# Substitutions in a minibinder against dynein light chain

The target is dynein light chain from Schistosomatidae.

Target sequence: MANGMAIDKSRAVIDKSDMLPEMEDDAVYVAANAMEKHNIDMHIASYIKHEFDRKYKPTWNCIVGKNFGSFIHHDRGGFVSFRLNGLNVLLFKLG

Starting binder sequence: MIEVKQENVEAAIVITNKDGEELEIVPVKVEGVIKTLIKRDGEWELIASQPDTGDKPPAFVEIN

Co-folded model of the target and the binder:
Amino acid sequence: MANGMAIDKSRAVIDKSDMLPEMEDDAVYVAANAMEKHNIDMHIASYIKHEFDRKYKPTWNCIVGKNFGSFIHHDRGGFVSFRLNGLNVLLFKLG
Amino acid sequence: MIEVKQENVEAAIVITNKDGEELEIVPVKVEGVIKTLIKRDGEWELIASQPDTGDKPPAFVEIN
């Protein structure tokens, strides 16, 4: 019997993405799990980055915060920006 | 010794550079100043400090 993890995708707002839908959903799932386990933004960002490196191979990068701007270059199909639980999450592959 | 309080963190940045080194960077807002800290060998080091002028956004991250 597997422990279920609650995924409430209705709480996420995708701001920008070039990911395929399955990967996009997984990004939200991983972020939700990170936020259930951690309340420190650095730990959340690290969790998301490492999970994506593991699942989709290096190299992923992650930024988590309440209010920041960005200008980034990313590999095609490796970018998502969304809001979840009052935090902005930017996850992207470069290299 | 520099301590980071989560309430002051503007953004938490985790990136891997070209040498494969994972960098942990936080711009923090303290008393009208934005201090940019990087974690080296388990300790936070100050690498930049600038006045918080109120321009938007308070933290801006550029990655090429």
């Amino acid at each position: 019997m597997a422990n279920g993890m609650a995924i409430d995708k209705s709480r996420a707002v995708i701001d920008k993405s070039d990911m395929l839908p399955e990967m996009e959903d997984d990004a939200v799932y991983v972020a939700a799990n990170a936020m259930e386990k951690h309340n420190i933004d650095m730990h959340i960002a690290s969790y998301i980055k490492h999970e994506f490196d593991r699942k989709y191979k290096p190299t992923w990068n992650c930024i988590v915060g309440k209010n920041f701007g960005s200008f980034i270059h990313h590999d095609r199909g490796g970018f998502v920006s969304f809001r979840l639980n009052g935090l902005n999450v930017l996850l992207f592959k470069l290299g | 010794m520099i301590e980071v309080k989560q309430e002051n963190v503007e953004a938490a940045i985790v990136i891997t550079n070209k040498d494969g080194e994972e960098l942990e960077i936080v711009p923090v807002k303290v008393e009208g100043v934005i201090k940019t800290l990087i974690k080296r060998d388990g300790e936070w080091e100050l690498i930049a400090s600038q006045p918080d002028t109120g321009d938007k956004p308070p933290a801006f991250v550029e990655i090429n």

All structures and binding effects here are computed predictions, not measurements.

## F60Y

Binder F60, in strand 5, lies against target G69, S70 and F71. Tyrosine leaves predicted binding about the same, so the starting design remains the current lead. Y60 makes no lasting target contact, which suggests that the phenylalanine's contacts contribute little.

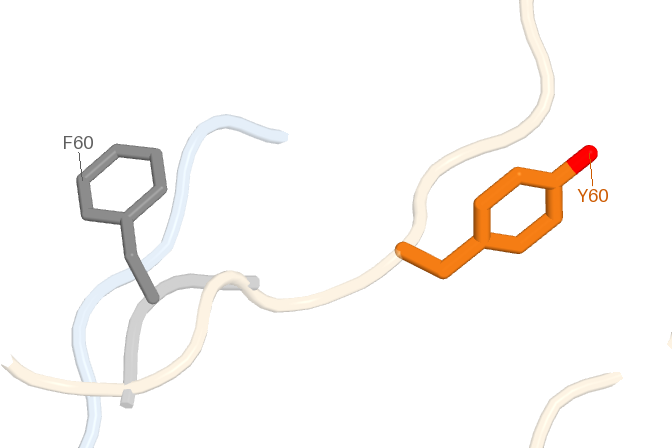
F60Y, with the old binder overlaid on the new pose, the old side chain gray and the new orange; target residues, blue in close-ups, are too distant to appear. Throughout, dashed lines are the polar contacts of just the one model drawn; the discussion ignores those that don't recur across predictions.

## F60Q

Glutamine replaces the same ring with a polar chain. Expected affinity hardly moves, and F60 stays. Q60 touches only target G69, while binder P57 gains contact with target N67. An aromatic residue seems dispensable here.

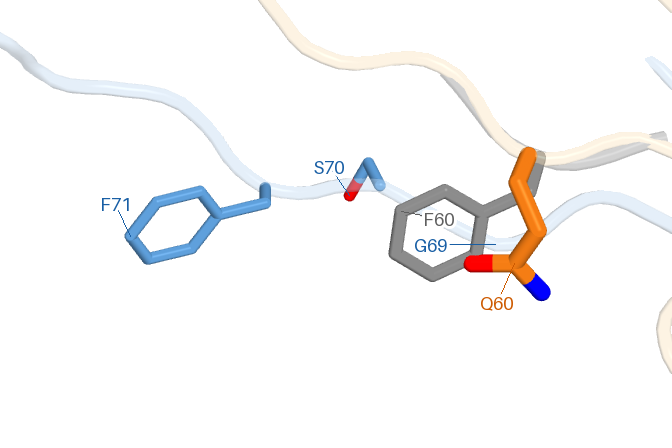
F60Q beside target G69, S70 and F71.

## N64S

The binder's terminal N64 grazes target F71, H73 and L94. By the model, the serine variant is about as likely to bind, and it is not kept. S64 only brushes H73, consistent with a peripheral position.

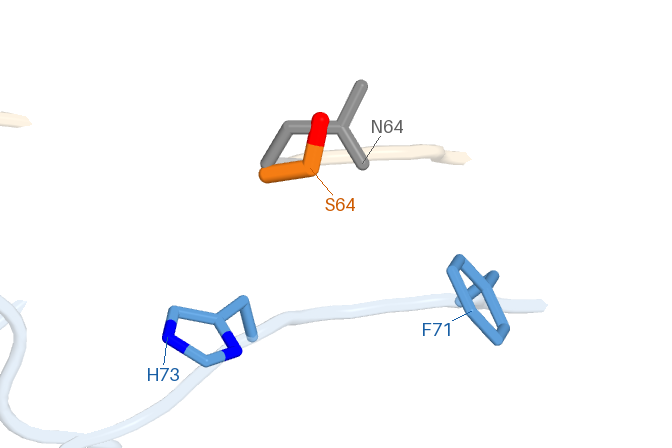
N64S near target F71 and H73.

## E24N

Binder E24, in strand 2, rests against target M42. Asparagine has no clear effect on predicted binding, so the current lead stands. N24 still meets M42, although binder Q6 loses contact with target I40. The negative charge appears unnecessary.

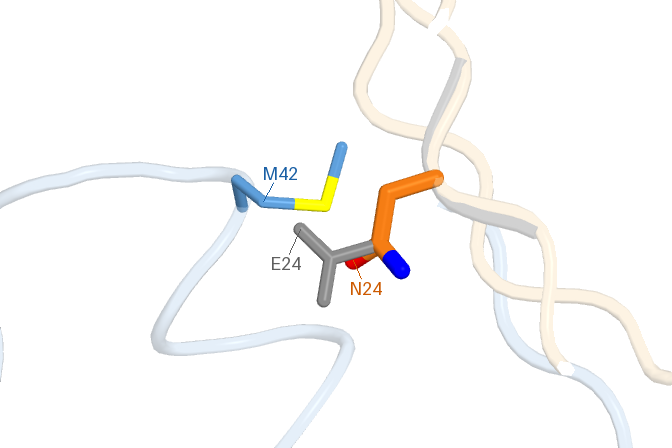
E24N beside target M42.

## T16Y

In strand 1, binder T16 touches target T59 and hydrogen-bonds to target K49, with a backbone hydrogen bond to target N61. Tyrosine is predicted to diminish binding greatly and is rejected. The model cannot place this variant reliably. A bulky ring probably cannot reproduce the close fit of threonine and its hydroxyl.

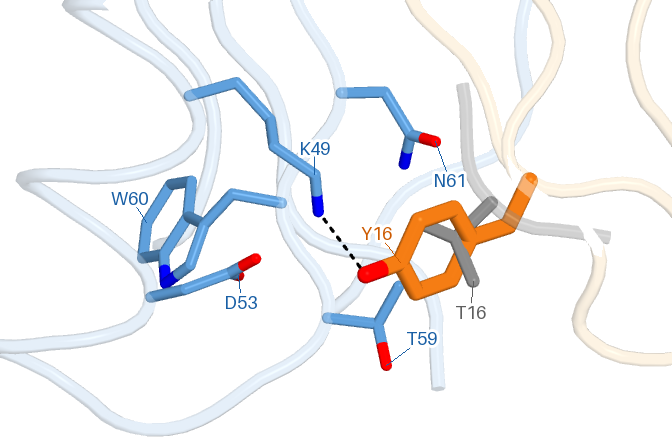
T16Y with target K49, D53, T59, W60 and N61.

## Q6E/E10Q/E62R

Binder loop residue Q6 contacts target I40 and D41, hydrogen-bonding to the latter's backbone and side chain. Binder E10 skims target G65, K66 and N67, and binder E62, in strand 5, lies against target F71. Together the substitutions are expected to enhance affinity, and this variant becomes the current lead.

E6 keeps the I40 contact and the bond to the D41 backbone, but brings like charges together. Q10 remains marginal, R62 only grazes F71, and binder F60 loses target G69 and S70. These contacts do not explain the gain, and no single substitution can be credited.

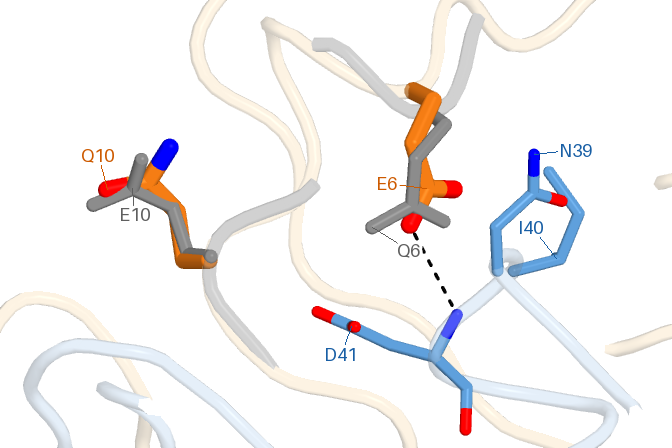
Q6E and E10Q, with target N39, I40 and D41.

## V61I

Binder V61, in strand 5, sits against target I63. Isoleucine is predicted to boost binding and is carried forward.

I61 reaches target F68 as well as I63, and makes the backbone hydrogen bonds to target G69 and F71 seen in the starting design. Binder P58 regains target N67, and binder F60 regains target G69 and S70. The extra carbon probably fills a hydrophobic space and seats the strand better, while preserving the β-branching that suits strands.

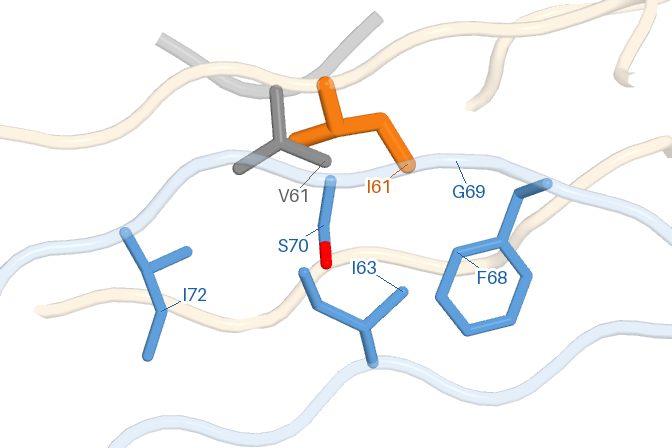
V61I among target I63, F68, G69, S70 and I72.

## K56Y

Binder K56 occupies a loop and has no persistent target contact. With tyrosine, expected affinity is essentially unchanged, and K56 is retained. Y56 leans on target N67 and hydrogen-bonds to it, but such a bond at the interface's edge may merely replace one to water.

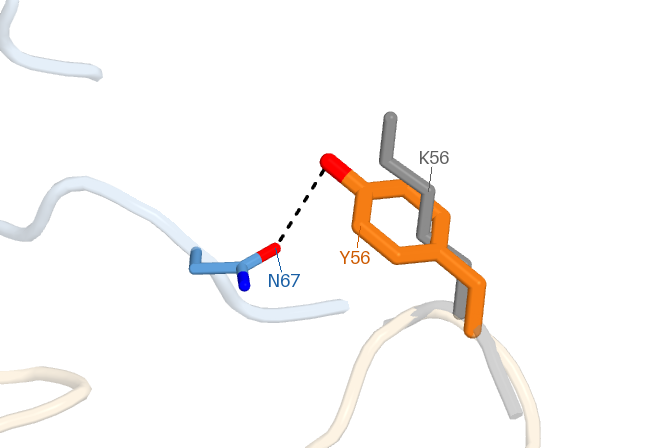
K56Y beside target N67.

## E6M/I25V/I61M

Binder E6 engages target I40 and D41, and binder I25, in strand 2, brushes target M42. Binder I61 contacts target I63 and F68 while pairing with the target backbone. By the model, this variant is far less likely to bind, and it is discarded.

Neither methionine holds a steady contact, and V25 still only brushes M42. The binder shifts: its P57 and P58 lose their contacts, its I2 meets target I72 and F92, and its E3 pairs with target F71. Losing the anchors at 6 and 61 is a plausible cause, though the substitutions cannot be separated.

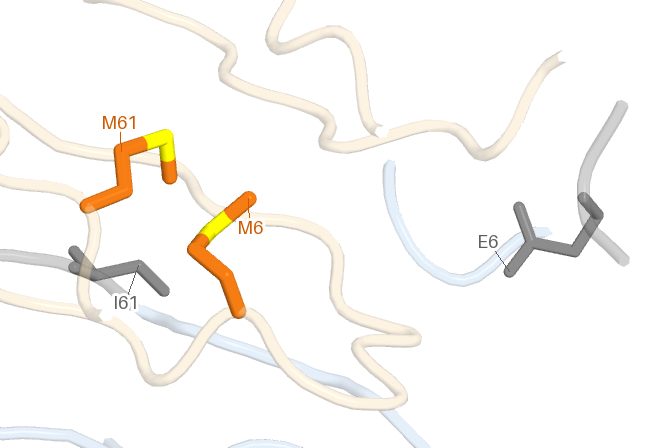
I61M and E6M, with the old binder overlaid on the new pose and no target residue near enough to draw.

## V9F/T16I/F60L

Binder loop residue V9 grazes target D41, binder T16 engages target K49, T59 and N61, and binder F60 lies along target G69 to F71. Predicted affinity falls sharply, so the current lead is unchanged. No reliable binding arrangement emerges. Removing the T16 hydroxyl is a reasonable suspect, given the sensitivity seen with T16Y, but the other substitutions may contribute.

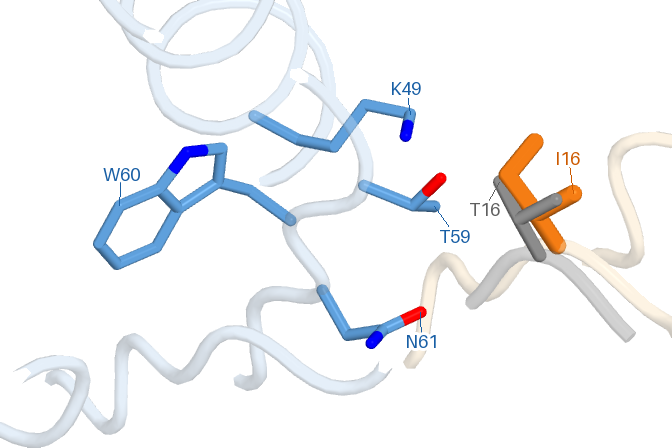
T16I with target K49, T59, W60 and N61.

## A11M

Binder A11, in strand 1, touches target F68. Methionine is expected to reduce affinity severely and is not adopted. M11 reaches target I63 and F68, but binder I61 loses its own contact with F68. The longer chain apparently competes for space that I61 already uses well.

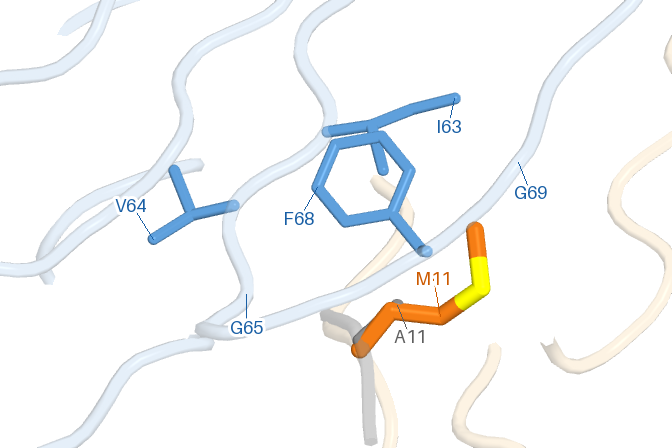
A11M among target I63, V64, G65, F68 and G69.

## V9I/P58S/I61R

Binder V9 skims target D41, binder loop residue P58 rests on target N67, and binder I61 fits against target I63 and F68. The combination is predicted to diminish binding greatly and is dropped.

I9 has no stable contact, while S58 and R61 merely graze target G69 and F71, respectively. Position 61 loses its backbone bonds, and neighboring contacts rearrange, with binder P57 pairing with target G69 and binder A59 meeting target I63. Charged arginine probably suits this hydrophobic site poorly, although its effect is not isolated.

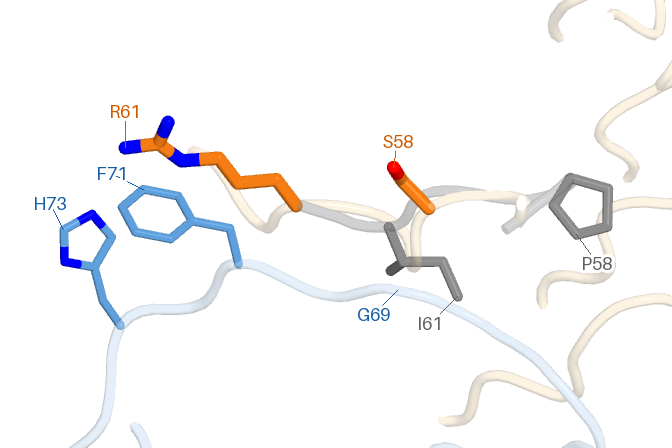
I61R and P58S near target G69, F71 and H73, with the old binder overlaid on the new pose.

## I13F

Binder I13, in strand 1, contacts target I63. The model rates the phenylalanine variant less likely to bind, so I13 stays.

F13 keeps that contact. Binder Q10 gains hydrogen bonds to target K66 and N67, and binder I15 reaches target F92. However, binder E22 no longer rests against target K49 and H50, nor binder P57 against target G69. Accommodating the ring may disturb the fit elsewhere.

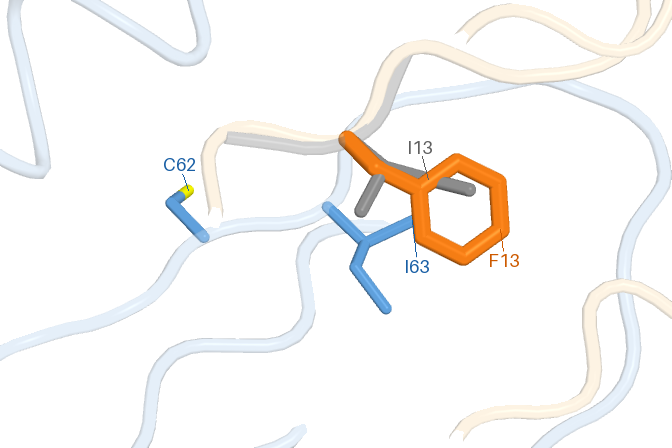
I13F beside target C62 and I63.

## E6S

Binder E6 touches target I40 and bonds to the backbone of target D41, close to that residue's negative charge. Serine brings a large drop in expected affinity and is rejected. S6 has no lasting contact. It seems too short to reach, and relieving the charge repulsion evidently does not compensate.

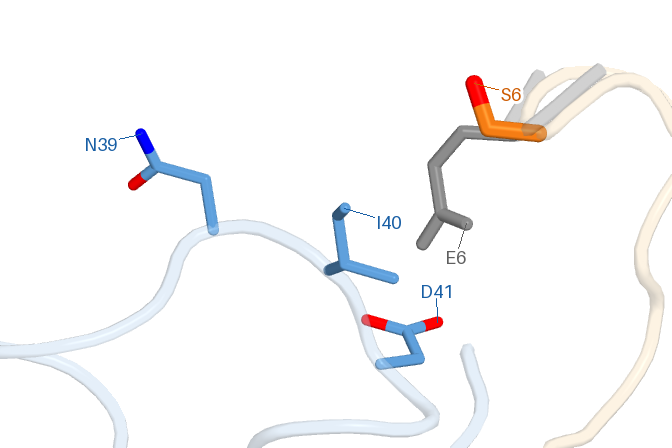
E6S near target N39, I40 and D41.

## K56T

Threonine replaces binder K56, the loop residue without a steady target partner. Predicted binding stays level, and the substitution is not kept. T56 also finds no partner, again suggesting a tolerant position.

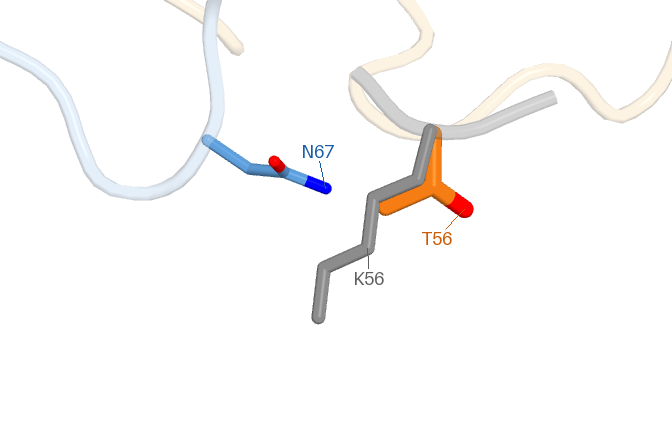
K56T near target N67.

## A59V

Binder A59, in strand 5, pairs through its backbone with target G69. Valine is predicted to boost binding and joins the current lead. V59 keeps that bond and adds no contact, while binder P57 loses G69. The contacts do not account for the improvement; valine's preference for β-strands may help.

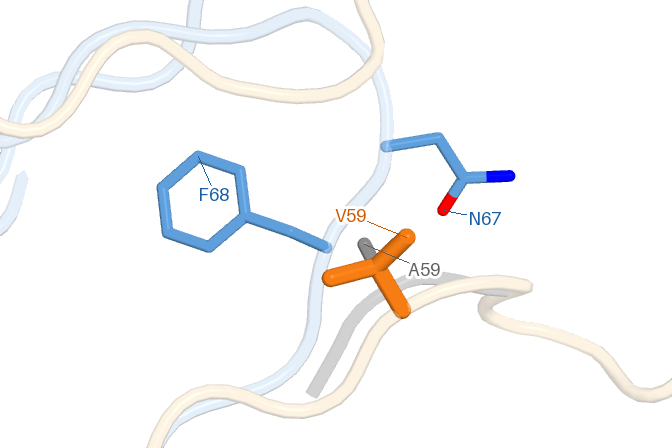
A59V near target N67 and F68.

## E24K

Lysine reverses the charge of binder E24, which lies against target M42. The variant is about equally likely to bind, by the model, and E24 remains. K24 also touches M42, so this contact appears indifferent to charge.

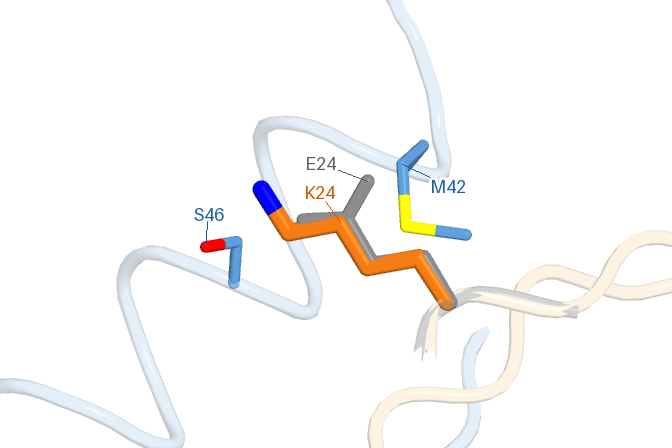
E24K near target M42 and S46.

## Q6E/E10Q/A59V/V61I/E62R

The best design overall carries these substitutions and, by the model, is far more likely to bind than the starting design. Its interface is predicted with confidence.

Final binder sequence: MIEVKEENVQAAIVITNKDGEELEIVPVKVEGVIKTLIKRDGEWELIASQPDTGDKPPVFIRIN

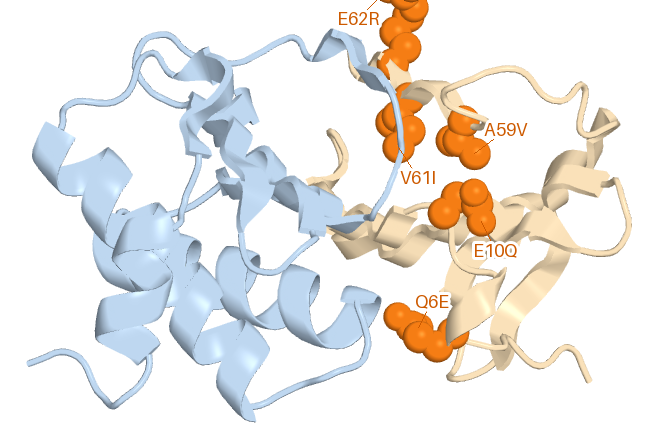
The final complex, with the target pale blue, the binder pale orange and side chains that differ from the start as orange spheres.

## What this target wants from a binder

The predictions favor a binder that pairs backbones with the target along two strands: binder A12 and V14 with target V64 and C62, and binder positions 59, 61 and 63 with target G69, F71 and H73. Around the hydrophobic patch of target I63 and F68, they favor isoleucine at binder positions 61 and 13, with a small alanine at 11. Valine is preferred to alanine at 59.

Polar anchors also appear important. Binder position 16 favors threonine, which bonds to target K49. Position 6 favors a polar chain long enough to reach target I40 and D41, as glutamate and glutamine do. Binder positions 24, 56, 60 and 64 tolerate the single substitutions tried, without predicted gain.

The predictions argue against bulky residues at binder positions 11, 13 and 16 and against a short one at 6. Methionine and arginine at 61 also look unfavorable, although they appear only alongside other substitutions.